Researcher: The binder covers a mostly helical surface on a bacterial methylated-DNA-[protein]-cysteine S-methyltransferase DNA binding domain-containing protein.

The target sequence is: MNNQEKIFQIVKRIPKGKVVTYKQIARISGIKSPRVIGNIIHKNKYPDSIPCHRVVKSDGTLATGYAFGGIKAQKKKLIDEGIKFVKNKIDLNIYQI

The starting minibinder, of 72 residues, is: MTEREHFDRATPEEQRVARRARRHQRRLRREGVKSSGEYLLASFFAVDEAGLVTPALQALAMAINERAVAER

What does that surface offer?

Modeller: A hydrophobic patch of Ile10, Ile28 and Ile97, bordered by polar Gln24 and positively charged Arg13 and Arg27. The binder meets it with helices 2 and 3 and the loop between them. All structures and outcomes here are computed from models of the interface, not measured.

Researcher: How does p.Glu38Phe/p.Glu49Arg fare?

Modeller: It ranks far lower than the start, with no reliable pose. In binder helix 3, Glu38 originally hydrogen-bonds to target Gln24 and forms a salt bridge with target Arg27, while Glu49 touches target Met1. Phenylalanine can make neither polar link, which may contribute.

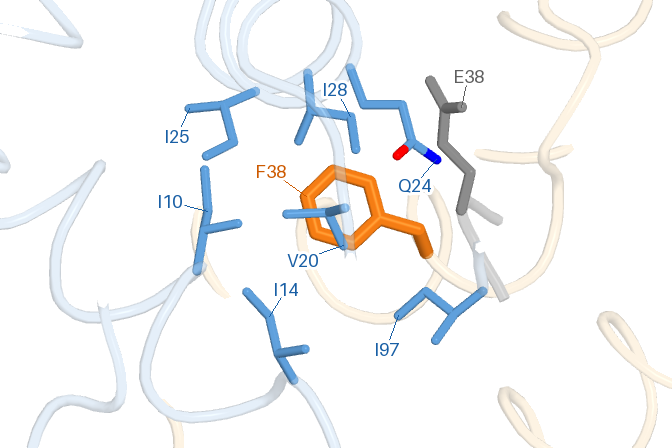
Replacement p.Glu38Phe, old side chain gray and new orange, with target residues including Gln24, Ile28 and Ile97 in blue. Each close-up shows one of several predicted models, with close polar atoms joined by dashes; only those that persist from model to model count as bonds in the text.

Researcher: And p.Ser35Lys/p.Phe44Asp?

Modeller: A much poorer predicted binder, whose placement is uncertain. The binder's loop residue Ser35 normally hydrogen-bonds to the backbone of target Ile97, and Phe44 in helix 3 lies against target Arg13. Lysine may be too long for serine's role, but either replacement could be responsible.

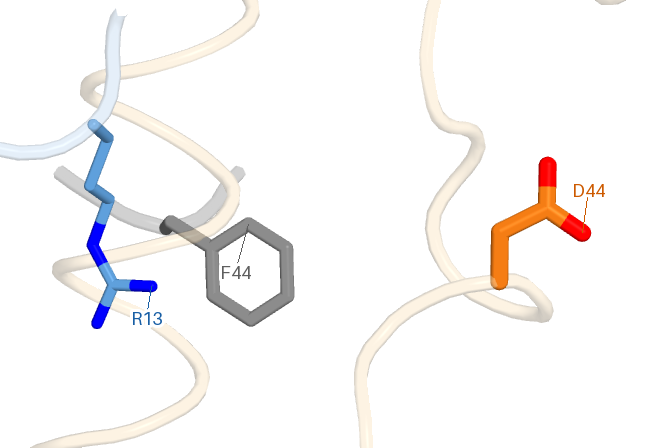
Replacement p.Phe44Asp, overlaid on the earlier pose, with target Arg13.

Researcher: What about p.Gln25Met/p.Phe44Arg?

Modeller: It ranks far higher and becomes the current lead. Binder position 25, in helix 2, has no steady target contact before or after. Arg44 still lies against target Arg13, despite their like charges. Binder Ala42 now reaches target Ile28, and binder Phe45 target Gln9, so helix 3 may sit more snugly. Neither replacement can be credited alone.

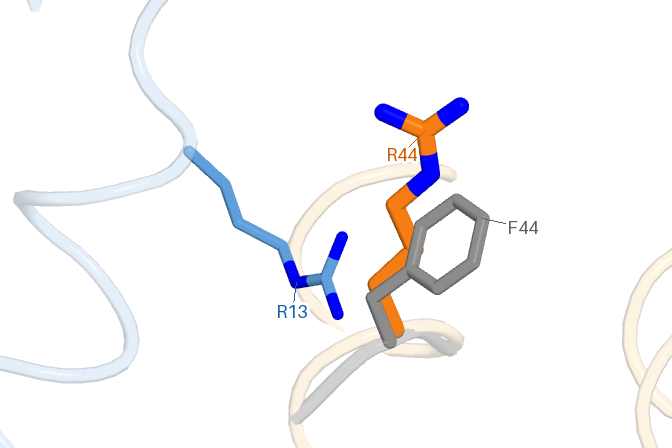
Replacement p.Phe44Arg with target Arg13.

Researcher: What does p.Val33Gly/p.Glu38Ala/p.Asp48Glu do?

Modeller: This candidate ranks far below the current lead and has no dependable pose. It strips away the binder's Val33 and Glu38 side chains, which both meet target Arg27. It also lengthens Asp48, which touches target Gln9 and pairs with target Arg13. Both salt bridges may suffer.

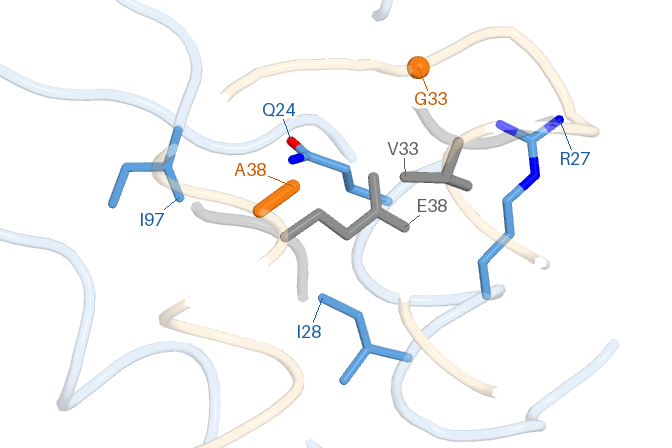
Replacements p.Glu38Ala/p.Val33Gly with target Gln24, Arg27, Ile28 and Ile97.

Researcher: And p.Gly37Ala/p.Glu38Asp/p.Glu49Thr?

Modeller: Much lower in rank, with the new contacts unresolved. In the current lead, Gly37 grazes target Ile97 and Glu49 touches target Met1. Alanine could crowd the interface, and aspartate keeps Glu38's charge but may fall short of its partners.

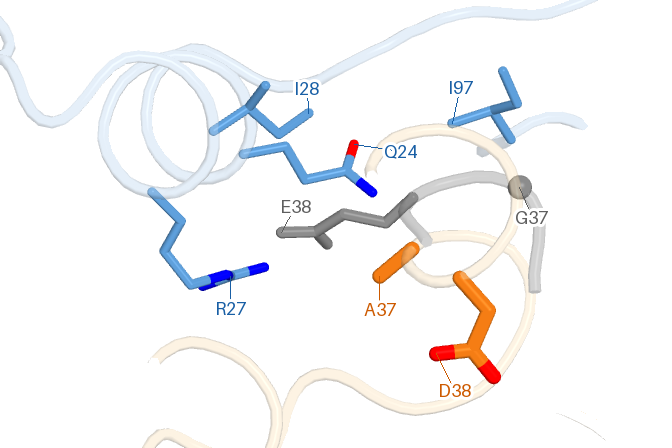
Replacements p.Glu38Asp/p.Gly37Ala, overlaid on the earlier pose, with target Gln24, Arg27 and Ile97.

Researcher: How about p.Arg44Leu/p.Phe45Tyr/p.Asp48Glu?

Modeller: It is a far poorer predicted binder and cannot be placed reliably. Binder Phe45 ordinarily nestles among target Lys6, Gln9, Ile10, Ile28 and Ser29, where tyrosine's hydroxyl might be hard to bury. The other replacements both alter contacts with target Arg13, so the cause stays open.

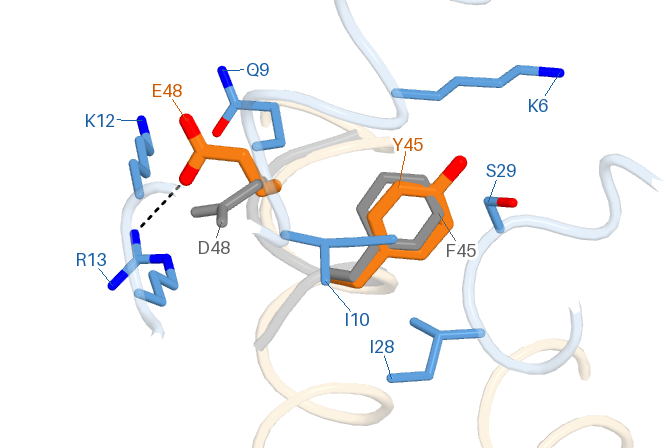
Replacements p.Phe45Tyr/p.Asp48Glu with target residues including Gln9, Ile10, Arg13 and Ile28.

Researcher: What happens with p.Arg27Lys/p.Glu31His/p.Leu41Phe?

Modeller: It ranks far lower, without a trustworthy pose. In the current lead, the binder's own Arg27, in helix 2, hydrogen-bonds to the backbone of target Arg27 and Ile28. Binder Glu31 rests on target Arg27, and binder Leu41 on target Arg13, Ile28 and Ile97. Lysine's more limited hydrogen bonding or the bulkier rings could upset that fit.

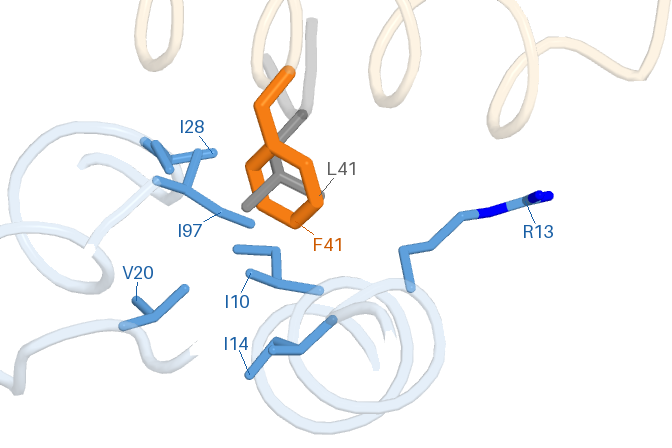
Replacement p.Leu41Phe with target residues including Arg13, Ile28 and Ile97.

Researcher: And p.Glu38Met/p.Asp48Leu?

Modeller: A much poorer predicted binder. Met38 lies against target Gln24, Arg27, Ile28 and Ile97, and Leu48 against target Arg13, but both original salt bridges and the hydrogen bond to target Gln24 vanish. Binder helix 2 also loses contacts. Apparently hydrophobic packing cannot compensate, even with a new salt bridge from binder Glu49 to target Lys6.

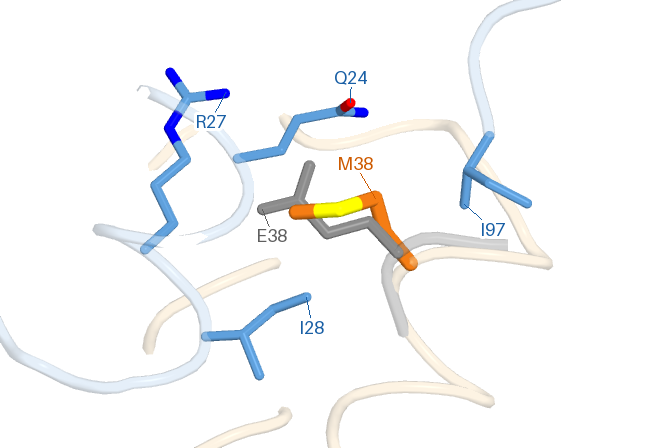
Replacement p.Glu38Met with target Gln24, Arg27, Ile28 and Ile97.

Researcher: How does p.Ala21Ile/p.Ala46Val do?

Modeller: It ranks higher, and both replacements join the current lead. Neither position, in helices 2 and 3 respectively, steadily touches the target before or after. The hydrogen bond to target Ile28's backbone passes from binder Arg27 to binder His24, and Phe45 trades target Gln9 for Met1. The larger side chains may adjust how the binder's helices sit together.

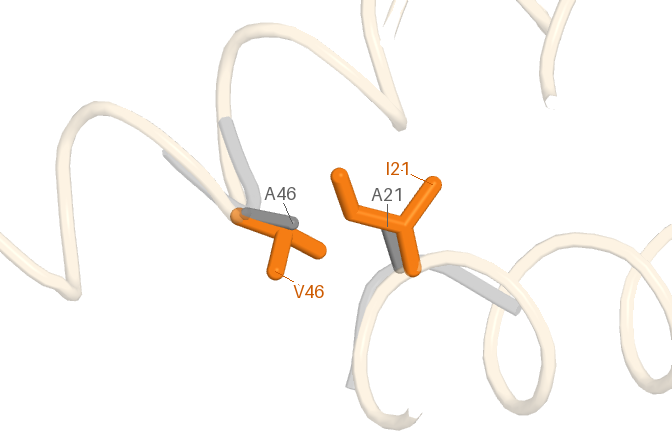
Replacements p.Ala21Ile/p.Ala46Val, with no target residue near enough to draw.

Researcher: What about p.His24Gln/p.Val53Ser/p.Met62Leu?

Modeller: This is a better predicted binder and becomes the current lead. Binder Gln24 keeps histidine's hydrogen bond to the backbone of target Ile28. Binder positions 53, in a loop, and 62, in helix 4, remain without steady target contact. The contacts do not explain the gain.

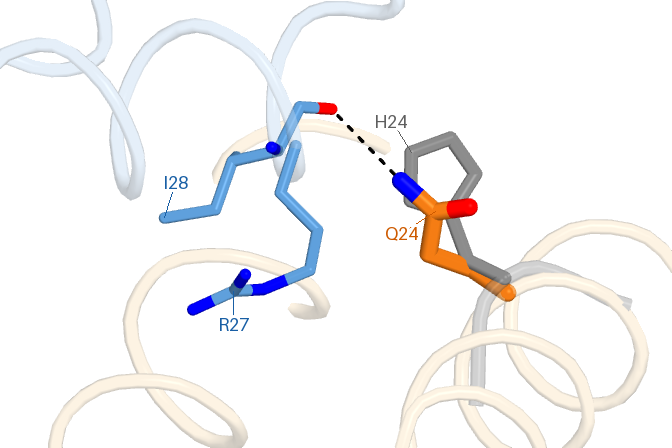
Replacement p.His24Gln with target Arg27 and Ile28.

Researcher: And p.Ser35Val/p.Phe45Val?

Modeller: That ranks far lower. Val35 loses serine's hydrogen bond and only brushes the target. Where Phe45 spans target Met1, Lys6, Ile10, Ile28 and Ser29, Val45 reaches just Ile10. Binder Leu41 gains target Ile10, but binder Arg44 loses its packing against target Arg13. Valine probably lacks the polarity for one site and the size for the other.

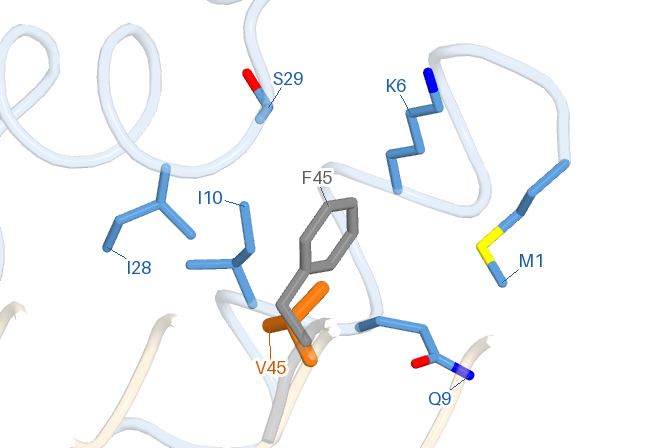
Replacement p.Phe45Val with target residues including Lys6, Ile10 and Ile28.

Researcher: What comes of p.Arg44Gln/p.Glu49Ile?

Modeller: It ranks about the same, so the current lead stays. Gln44 still rests on target Arg13, without the like charge, and Ile49 keeps the contact with target Met1. Neither original charge seems essential, although opposing effects could cancel.

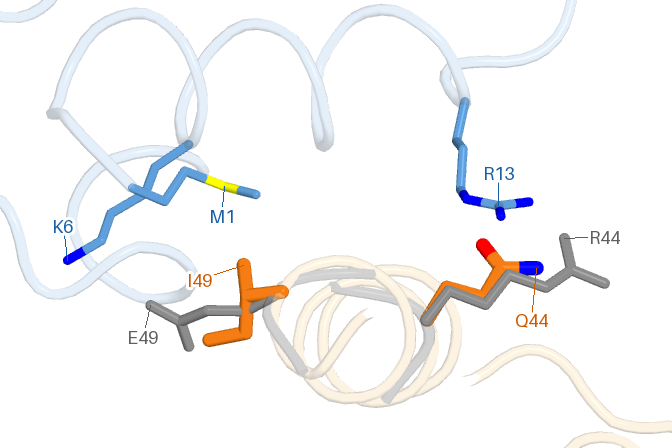
Replacements p.Glu49Ile/p.Arg44Gln with target Met1, Lys6 and Arg13.

Researcher: And p.Gln15Lys/p.Ser43Val?

Modeller: The ranking is essentially unchanged, and neither is kept. These binder positions, in helices 2 and 3, have no steady target contact in either form, which may explain their tolerance.

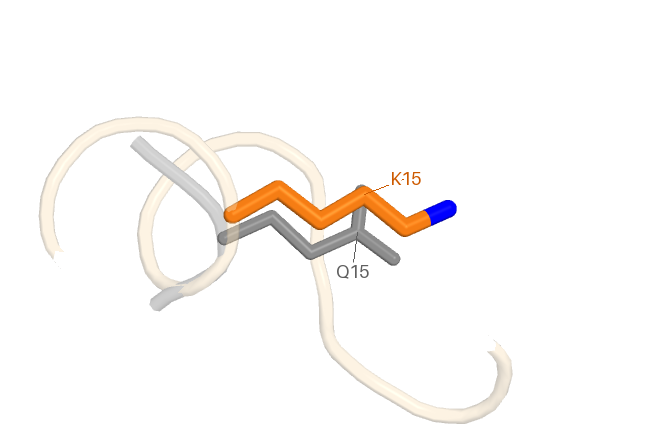
Replacement p.Gln15Lys, with no target residue near enough to draw.

Researcher: How about p.Glu38Ala/p.Glu49Leu?

Modeller: A far poorer predicted binder. Ala38 merely grazes target Gln24, Ile28 and Ile97, losing the hydrogen bond and salt bridge. Leu49 still touches target Met1, and isoleucine appears tolerated there, so losing binder Glu38 is the likelier cause.

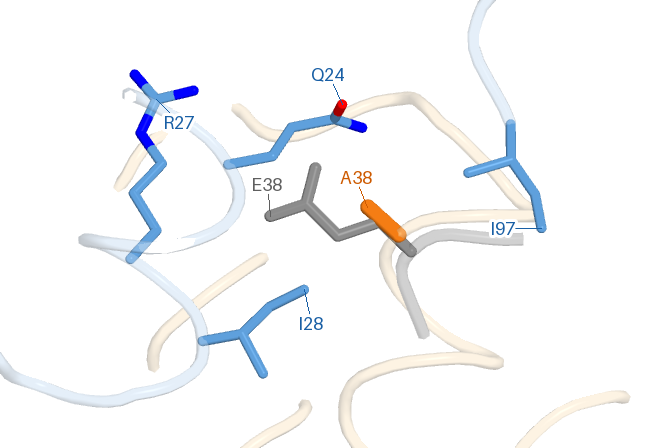
Replacement p.Glu38Ala with target Gln24, Arg27, Ile28 and Ile97.

Researcher: What does p.Leu41Phe/p.Glu49Leu give?

Modeller: A much lower rank. Phe41 keeps leucine's partners and adds target Ile10 and Ile14, while Leu49 stays on target Met1. Wider contact need not mean a better fit: the ring may be too bulky here.

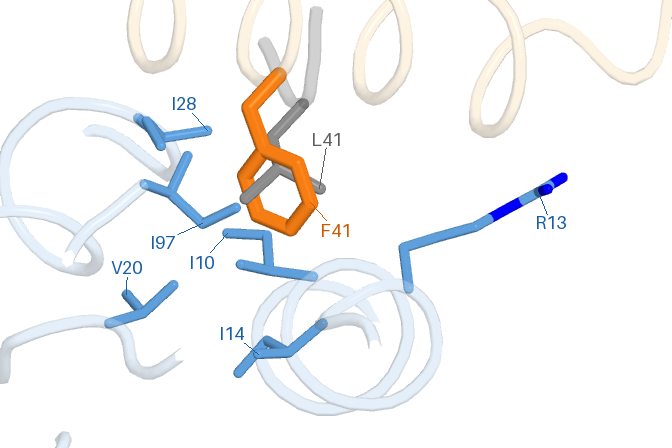
Replacement p.Leu41Phe with target residues including Ile10, Arg13 and Ile14.

Researcher: And p.Arg27Met/p.Glu38Lys/p.Arg44Tyr?

Modeller: This candidate ranks far lower, its pose unresolved. Methionine cannot make binder Arg27's side-chain hydrogen bond, and Lys38 would probably repel target Arg27, the glutamate's partner. Any effect of tyrosine beside target Arg13 cannot be separated from these.

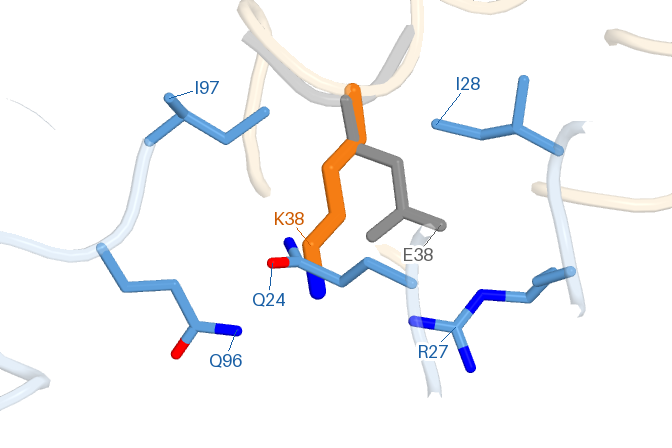
Replacement p.Glu38Lys, overlaid on the earlier pose, with target Gln24, Arg27 and Ile28.

Researcher: Which design is best overall?

Modeller: The one carrying p.Ala21Ile/p.His24Gln/p.Gln25Met/p.Phe44Arg/p.Ala46Val/p.Val53Ser/p.Met62Leu. It ranks far higher than the start, with a confidently predicted interface.

Its sequence is: MTEREHFDRATPEEQRVARRIRRQMRRLRREGVKSSGEYLLASRFVVDEAGLSTPALQALALAINERAVAER

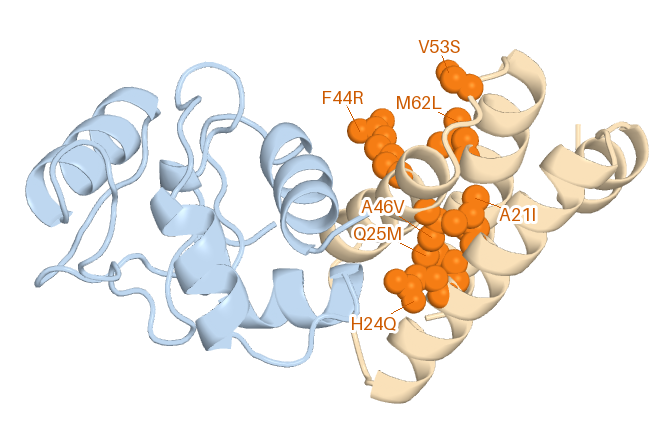
The whole final complex, target pale blue and binder pale orange, with side chains that differ from the start as orange spheres.

Researcher: What does this target want from a binder?

Modeller: The predictions favor a fitted hydrophobic centre flanked by acids. On the binder, that means medium-sized Leu41 and aromatic Phe45 over the target's isoleucines, Glu38 reaching target Gln24 and Arg27, and Asp48 pairing with target Arg13. Binder Gln24, Arg27 and Ser35 add hydrogen bonds to the target backbone. Binder position 44 accepts arginine or glutamine, 49 appears permissive, and positions outside the interface are worth varying.

The predictions disfavor shortening, neutralizing or reversing the charge of Glu38, enlarging Leu41, shrinking Phe45, and replacing Ser35 or Asp48. Since every candidate combines replacements, each of these preferences is an inference.